# Refining a minibinder against a Pseudomonas DUF4253 protein

The target is a DUF4253 domain-containing protein from Pseudomonas, and the sequence used here may represent just one domain of it.

Target sequence: MESPICLRNFTRMVAGTSFEDACAHGLTLDEQALQEWIGYQNNPISLLEQPLSALLVPVQQSCQALAAFPNGYFTSDLDPAKNFAVARHFSEVHGYELMGVGASYIGFVRAEPPDISHANVVAKDFCALYNTSDEDLQTRISAVAQAISGRTHLWLRYVE

Its binding site centres on an exposed strand running from Leu52 to Leu56. Nearby lie a helix bearing Ile45, Leu48 and Glu49, and a largely hydrophobic surface where Met99 and Val109 adjoin the acidic Glu97.

Starting binder: ERIDINIHGVASVDEALLIVYRIQESLQRRPRDRNEVVHVTRSMKDNDDGLIDINLRIEIERRN

Computed backbone of the complex, before any changes:
């Protein structure tokens, strides 16, 4: 449960946290986790059967929804400020509005599905969140873009 | 205040996601004062007929 004081402190903290900070964190997304994510992109109901939560706050945010500030289970997970910075970035740059946060994934929704050209731009930012070798990067961007294109939803794994 | 919304028999996942988007947008545009916080929990599932059921719980709290 969120309190007004925790929200004010969180807002101050996230003013200093950028999308680039989340990318520098360097989450791990191995091939098995990537295939799991692709599966959820292809069949979102399998993930949506679990509740997603978001907190809608009146202060300073006109259209953003934040879940109850997810805490990772391990130090390798994204912390709440970085999760907010990612959500802000995807909303402002790509038009994805936060749907909610679950146990392992942040969910987003968009009014119009992106075409493949836009999906490739989104996929580039997606892949920047994860440690990926230069050799694998373009292959991964292509796979991610294919799973994003034509769909109004986007999942983001924020845990290991 | 708590509002439970149950929508049954949506034809596709894309339509269900659009419904969630529009409800979220409506809640965000809702006039609120600083003491009002809205917590939304949402889930979806396939029903036995192959259609989509949506559950939304909207909790509006006034803090002091």
């Amino acid at each position: 449960m969120e309190s007004p004081i925790c929200l004010r402190n969180f807002t101050r903290m996230v003013a200093g946290t950028s999308f680039e900070d989340a990318c520098a964190h360097g989450l791990t997304l191995d091939e098995q986790a990537l295939q799991e994510w692709i599966g959820y992109q292809n069949n979102p109901i399998s993930l949506l059967e679990q509740p997603l939560s978001a907190l809608l706050v009146p202060v300073q945010q006109s259209c953003q929804a934040l879940a109850a500030f997810p805490n990772g289970y391990f130090t390798s997970d994204l912390d709440p400020a970085k999760n907010f910075a990612v959500a802000r970035h995807f909303s402002e740059v790509h038009g994805y509005e936060l749907m909610g946060v679950g146990a392992s994934y942040i969910g987003f929704v968009r009014a119009e599905p992106p075409d493949i050209s836009h999906a490739n731009v989104v996929a580039k930012d997606f892949c920047a969140l994860y440690n990926t070798s230069d050799e694998d990067l373009q292959t991964r961007i292509s796979a991610v873009a294919q799973a994003i294109s034509g769909r109004t939803h986007l999942w983001l794994r924020y845990v290991e | 205040e708590r509002i439970d919304i149950n929508i049954h028999g949506v034809a596709s996942v894309d339509e269900a996601l659009l419904i969630v988007y529009r409800i979220q947008e409506s809640l965000q545009r809702r006039p609120r004062d600083r003491n009002e916080v809205v917590h939304v929990t949402r889930s979806m599932k396939d029903n036995d007929d192959g259609l989509i059921d949506i559950n939304l719980r909207i909790e509006i709290e006034r803090r002091n």

This 64-residue minibinder pairs its second strand with the target's exposed strand through backbone hydrogen bonds and lays its helix across target Met99. All structures and binding effects described here come from computation, not measurement. Each mutant is built on the running best, initially the starting binder.

## Ile17, Ser24, Arg27 and Met46

Against the running best, isoleucine in place of Leu17, serine in place of Gln24, arginine in place of Leu27 and methionine in place of Asp46 are predicted to leave a poorer binder. The mutant cannot be placed reliably on the target. Binder Leu17 originally rests on target Met99 and His153, and Gln24 hydrogen-bonds to the backbone of target Leu98. Shorter serine may not reach that far, but no single substitution can be blamed.

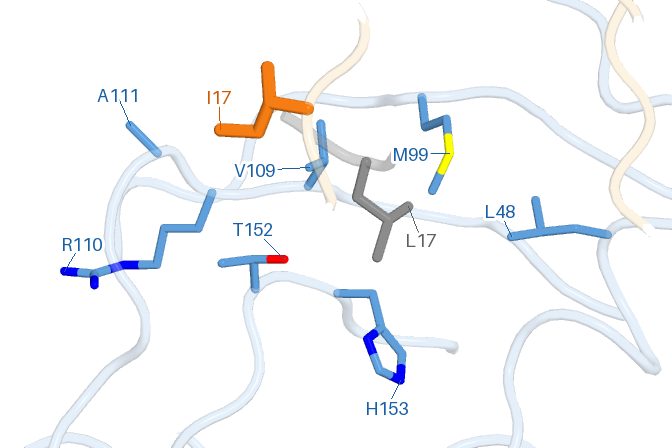
Isoleucine in place of Leu17, overlaid on the earlier pose near target Met99 and His153, with the old side chain gray, the new one orange and target residues blue. These views use one predicted model apiece and draw its polar contacts as dashes; some don't hold up in repeat predictions, and the text doesn't count them.

## Leu40

The predicted effect of leucine in place of Val40 is that binding gets neither stronger nor weaker. This strand position keeps its backbone hydrogen bond with target Ala54 but loses its packing against target Leu56, while binder Arg42 gains contact with target Leu52. The extra carbon appears to buy nothing, and valine stays.

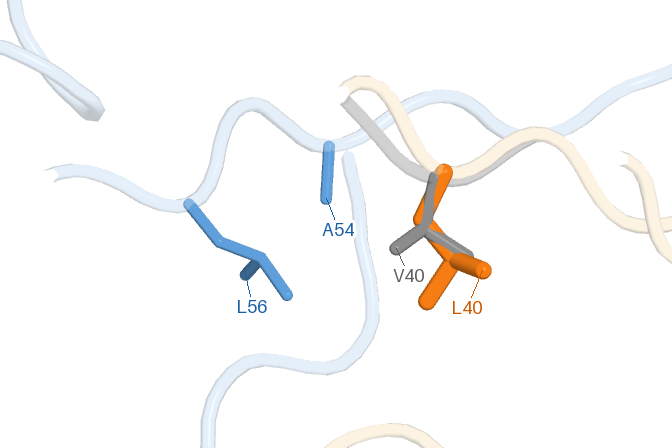
Leucine in place of Val40, beside target Ala54 and Leu56.

## His45

It would seem that histidine in place of Lys45 leaves predicted affinity where it was. On the binder's second strand, lysine only grazes target Ile45 and Glu49, whereas histidine settles against Glu49. That contact may be too peripheral to matter, and the substitution is not kept.

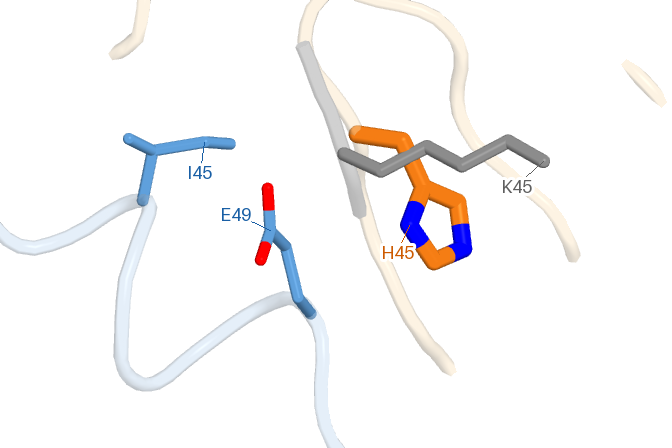
Histidine in place of Lys45, near target Ile45 and Glu49.

## Leu39

With leucine in place of His39, the binder is predicted to outperform the running best. Both side chains lie against target Leu55, but leucine offers a wholly nonpolar surface, plausibly a better match than histidine's polar ring. Binder Arg42 and Glu61 also pick up target Leu52 and Met1 respectively, although Val38 loses its packing on target Leu56. This mutant becomes the running best.

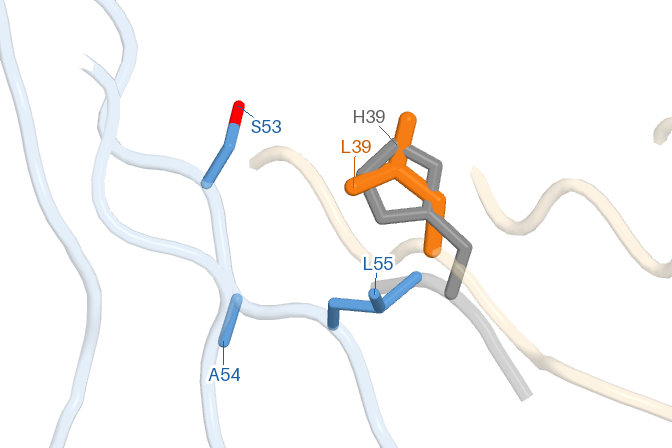
Leucine in place of His39, alongside target Ser53, Ala54 and Leu55.

## Lys25, Ala31 and Ile44

Against the running best, lysine in place of Glu25, alanine in place of Pro31 and isoleucine in place of Met44 are predicted to make a better binder. On the helix, Glu25 has no lasting target contact, while lysine forms a salt bridge with target Glu97, an appealing explanation for the gain. Ala31 merely brushes the target. Ile44 preserves the backbone bonds with target Leu48 and Glu49 and the packing on Leu48, but gives up target Ile45. The credit cannot be divided, and all three carry forward.

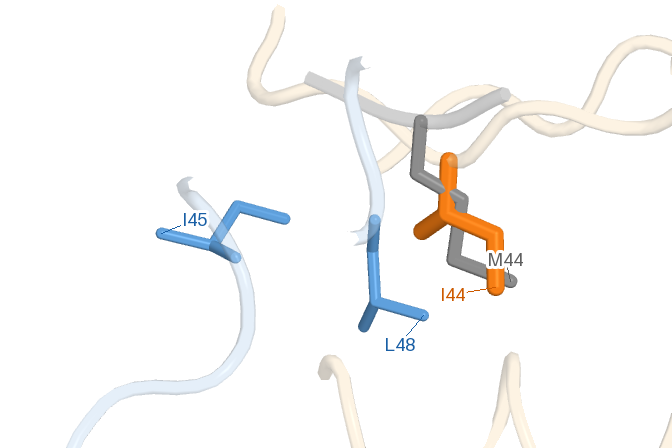
Isoleucine in place of Met44, near target Ile45 and Leu48.

## Ile26, Ile38 and Leu63

The likely effect of isoleucine in place of Ser26, isoleucine in place of Val38 and leucine in place of Arg63 is that predicted binding gets weaker. Position 26 makes no lasting target contact either way. Ile38 keeps its backbone bond with target Leu56 but loses the side-chain packing, and binder Lys25 no longer packs against target Glu97. These losses may outweigh the new contacts of Leu63 with target Pro4 and Pro58. The running best stands.

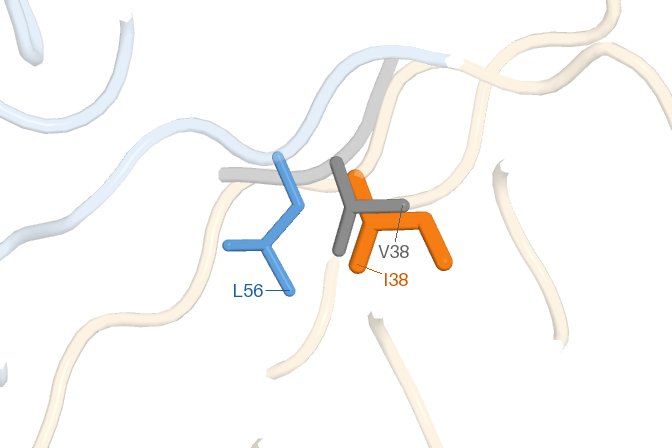
Isoleucine in place of Val38, next to target Leu56.

## Lys21, Ile38 and Ser42

It would seem that lysine in place of Tyr21, isoleucine in place of Val38 and serine in place of Arg42 leave predicted affinity about the same. On the helix, lysine retains tyrosine's contacts with target Glu97 and Val109, and exchanges Arg110 and Ala111 for Met99 and a hydrogen bond to the Leu98 backbone. Ile38 holds on to target Leu56. Serine keeps the strand pairing but loses arginine's packing and hydrogen bond at target Met99. Gains and losses may cancel, and nothing is kept.

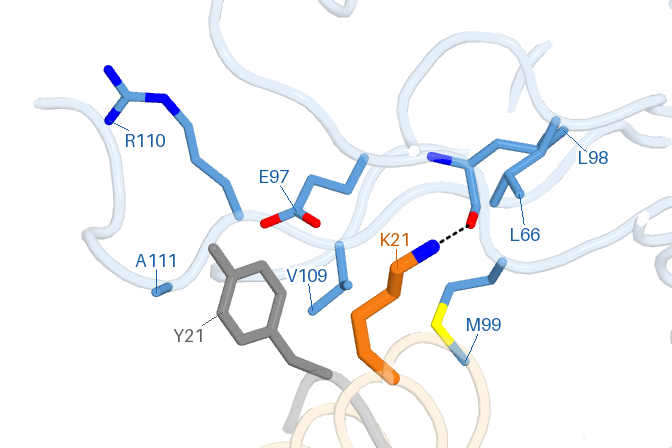
Lysine in place of Tyr21, among target Glu97, Leu98, Met99 and Val109.

## Asp8, Ser42, Thr43 and Phe44

With aspartate in place of His8, serine in place of Arg42, threonine in place of Ser43 and phenylalanine in place of Ile44, the binder is predicted to fall far below the running best. No trustworthy pose emerges. Three substitutions sit consecutively where the binder's strand meets target Leu48 through Leu52. Ser42 is tolerated in the previous mutant, so the trouble may lie in combining it with changes such as a bulky ring at 44. The set is dropped.

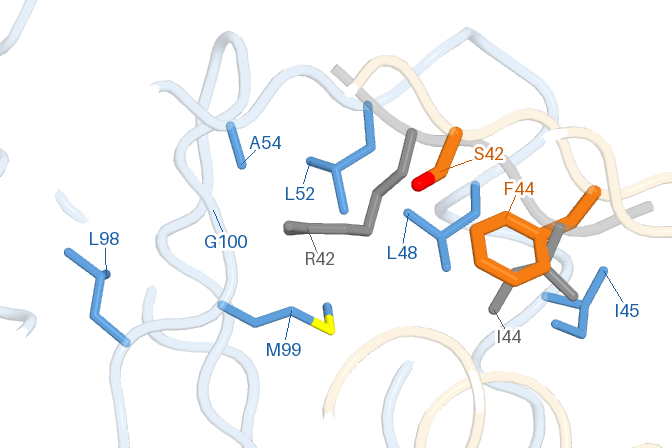
Serine in place of Arg42 and phenylalanine in place of Ile44, with target Leu48, Leu52 and Met99.

## Phe21, Tyr25, Ile42 and Met44

Against the running best, phenylalanine in place of Tyr21, tyrosine in place of Lys25, isoleucine in place of Arg42 and methionine in place of Ile44 are predicted to leave a much poorer binder. Its position on the target is uncertain. Chemically, tyrosine cannot form the salt bridge to target Glu97, and isoleucine's side chain cannot hydrogen-bond to the backbone of target Met99. Losing both may be too costly, and the mutant is set aside.

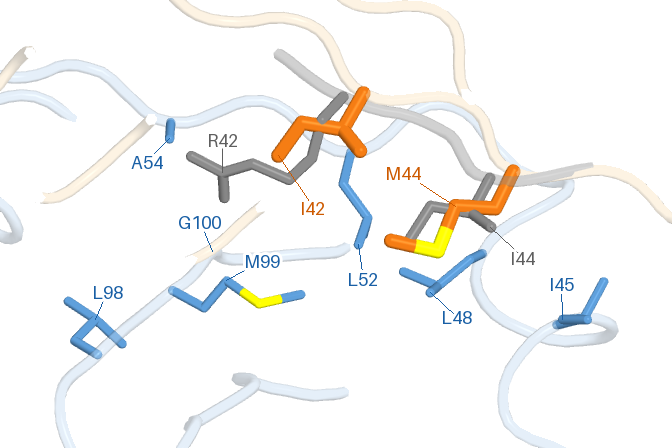
Isoleucine in place of Arg42 and methionine in place of Ile44, with target Leu48, Leu52 and Met99.

## Lys21, Ile38 and Val43

The likely effect of lysine in place of Tyr21, isoleucine in place of Val38 and valine in place of Ser43 is that predicted binding gets stronger. Valine, a good strand former, packs against target Glu49 and Pro51, which serine only skims. Ile38 maintains contact with target Leu56, while Lys21 retains only target Val109 from tyrosine's contacts. The same Lys21 and Ile38 give no net gain alongside Ser42, so adding Val43, retaining Arg42, or both may make the difference. All three substitutions enter the running best.

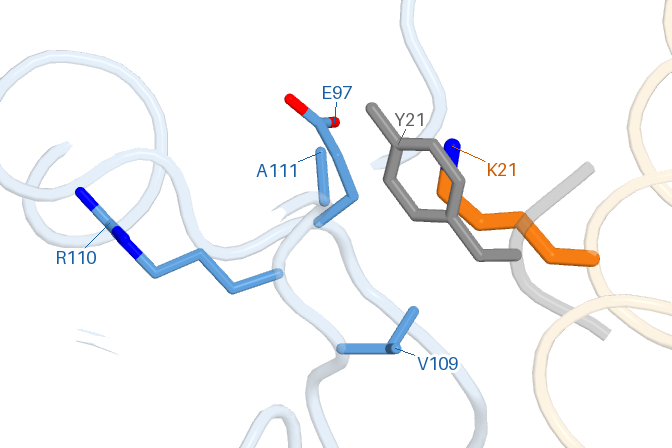
Lysine in place of Tyr21, near target Glu97, Val109, Arg110 and Ala111.

## Asn40, Met42, Phe44 and Val46

It would seem that asparagine in place of Val40, methionine in place of Arg42, phenylalanine in place of Ile44 and valine in place of Asp46 lower predicted affinity. Polar Asn40 loses the packing on target Leu56. Met42 still lies against target Met99 but cannot hydrogen-bond to its backbone, and Phe44 loses the backbone bond with target Glu49. Val46 gains contact with target Ile45, apparently too little to offset the looser strand. None is kept.

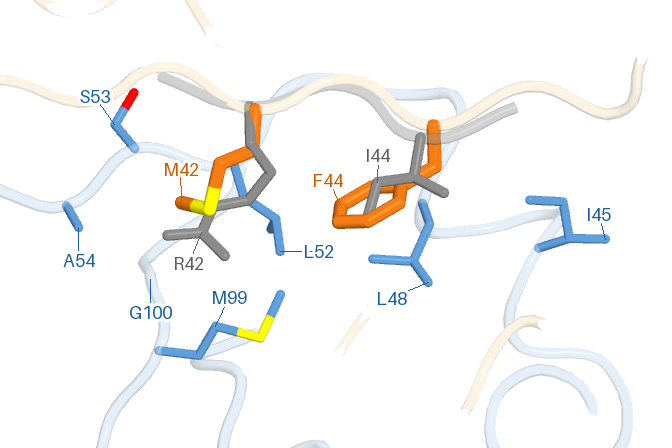
Methionine in place of Arg42 and phenylalanine in place of Ile44, facing target Leu48, Leu52 and Met99.

## Asp22, Arg45, Glu46 and Leu63

With aspartate in place of Arg22, arginine in place of Lys45, glutamate in place of Asp46 and leucine in place of Arg63, the binder is predicted to outperform the running best. Position 22 has no lasting target contact, and 45 and 46 remain marginal. In the terminal loop, Leu63 gains a nonpolar contact with target Pro58, and binder Lys25 regains its salt bridge with target Glu97. Leu63 also reaches Pro58 in an earlier, poorer mutant, so that contact is only a partial explanation. All four carry forward.

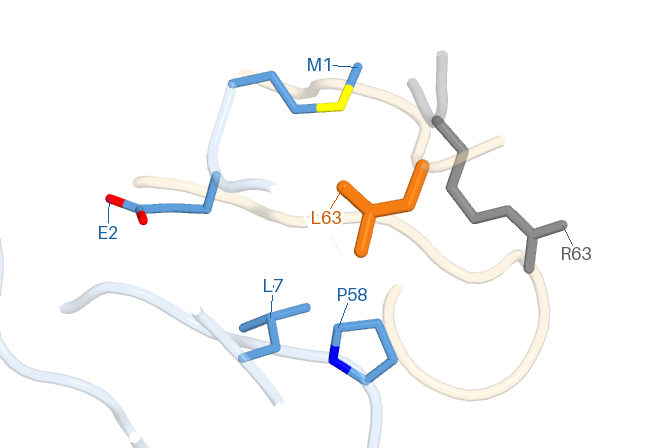
Leucine in place of Arg63, with the old binder overlaid on the new pose, near target Met1 and Pro58.

## Met17, Trp25 and Ala43

Against the running best, methionine in place of Leu17, tryptophan in place of Lys25 and alanine in place of Val43 are predicted to leave a poorer binder. Met17 adds target His153 to leucine's contacts with Leu48 and Met99. However, both Lys21 and Lys25 pair with target Glu97 in the running best, and those salt bridges disappear. Alanine also loses valine's packing on target Glu49 and Pro51. These losses probably dominate, and the set is dropped.

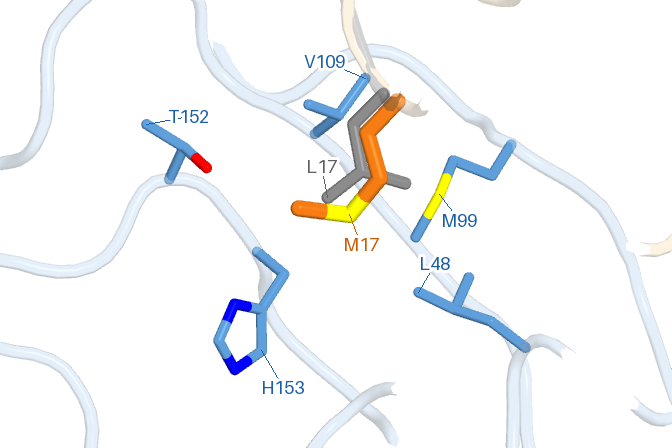
Methionine in place of Leu17, near target Leu48, Met99 and His153.

## Ser13, Met17, Val38 and Leu52

The likely effect of serine in place of Val13, methionine in place of Leu17, valine in place of Ile38 and leucine in place of Ile52 is that computed binding gets weaker. Position 13 remains marginal, Met17 again reaches target His153, Val38 keeps target Leu56, and binder Leu52 gains target Ile45. These local contacts do not explain the decline, although Lys21 again loses its salt bridge with target Glu97. The running best is unchanged.

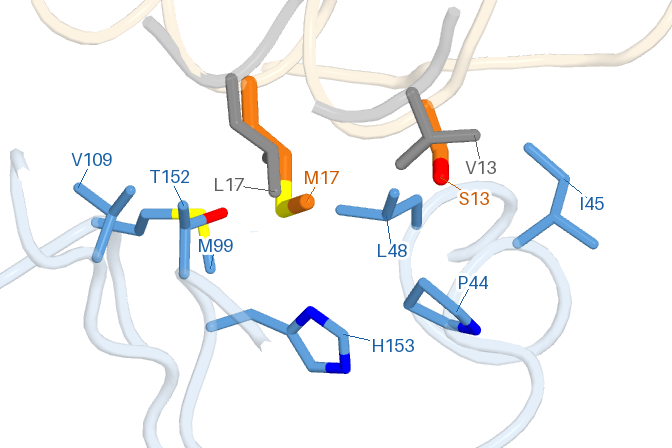
Methionine in place of Leu17 and serine in place of Val13, near target Pro44, Leu48, Met99 and His153.

## Gln21, Arg25, Gln42 and His45

It would seem that glutamine in place of Lys21, arginine in place of Lys25, glutamine in place of Arg42 and histidine in place of Arg45 leave predicted affinity where it was. Gln21 hydrogen-bonds to target Glu97, and Arg25 preserves a salt bridge to it. Gln42 reproduces arginine's contacts, including the bond to the backbone of target Met99, suggesting that reach and a hydrogen-bond donor can do this job without a charge. His45 stays peripheral. The mutant is not adopted.

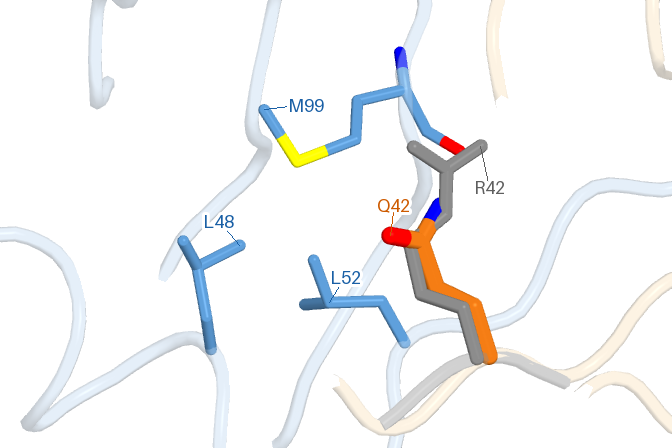
Glutamine in place of Arg42, beside target Leu48, Leu52 and Met99.

## Ala14, Glu24 and Arg36

With alanine in place of Asp14, glutamate in place of Gln24 and arginine in place of Glu36, the binder is predicted to do far worse than the running best. Alanine forfeits the hydrogen bond to target Thr152. Glutamate lacks glutamine's amide donor and loses both the bond to the backbone of target Leu98 and the packing on target Leu56. Arg36 stays marginal, while Lys25 loses its salt bridge with target Glu97. The helix plausibly suffers from shedding these polar anchors together, and the set is dropped.

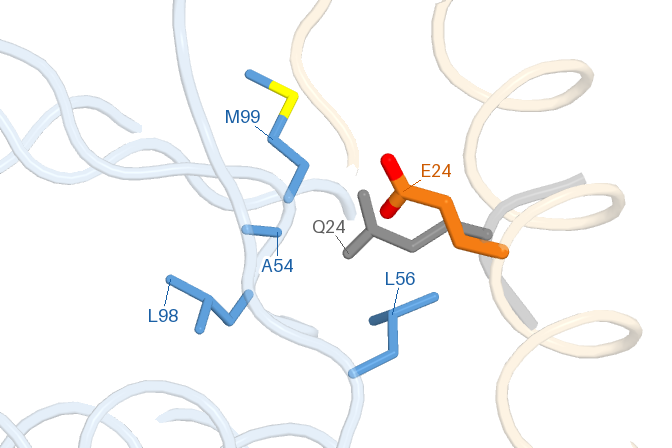
Glutamate in place of Gln24, near target Leu56, Leu98 and Met99.

## The resulting binder

The overall best is the mutant that adds Asp22, Arg45, Glu46 and Leu63 to the previously retained Lys21, Lys25, Ala31, Ile38, Leu39, Val43 and Ile44. It is predicted to bind far better than the starting design, with a confidently modelled interface.

Final binder: ERIDINIHGVASVDEALLIVKDIQKSLQRRARDRNEVILVTRVIRENDDGLIDINLRIEIERLN

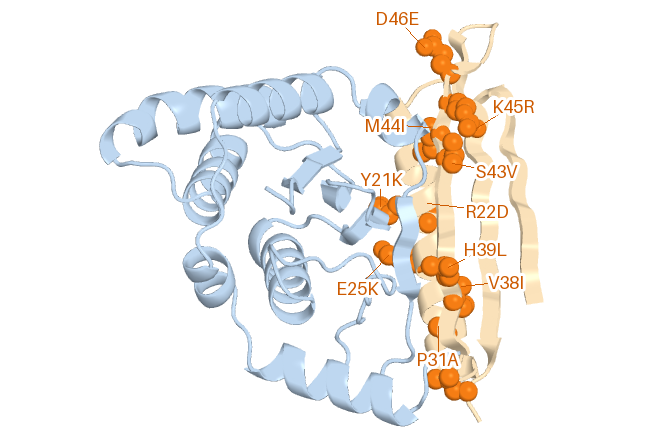
The whole final complex, with the target pale blue, the binder pale orange and side chains that differ from the start as orange spheres.

## What this target wants from a binder

The predictions favor a strand whose backbone at binder positions 38, 40, 42 and 44 pairs with target Leu56, Ala54, Leu52 and Leu48/Glu49. They favor aliphatic side chains along it: valine or isoleucine at 38 and valine at 40 against target Leu56, valine at 43 against target Pro51, and isoleucine at 44 against target Leu48. Leucine at 39, against target Leu55, is the one gain traced to a single substitution. Position 42 suits a long hydrogen-bond donor, arginine or glutamine, that reaches target Met99.

On the binder's helix, the predictions favor leucine at 17 over target Met99, positive or hydrogen-bonding side chains at 21 and a positive one at 25 for target Glu97, and polar anchors from Asp14 to target Thr152 and Gln24 to target Leu98. Position 45 appears permissive, and leucine at 63 may add a useful contact with target Pro58.

The changes to avoid are aromatic rings at 25 or 44, methionine at 17, asparagine at 40, nonpolar residues at 42, and loss of the amide at 24. Each appears only in poorer mutants, but always alongside other substitutions, so these cautions remain inferences.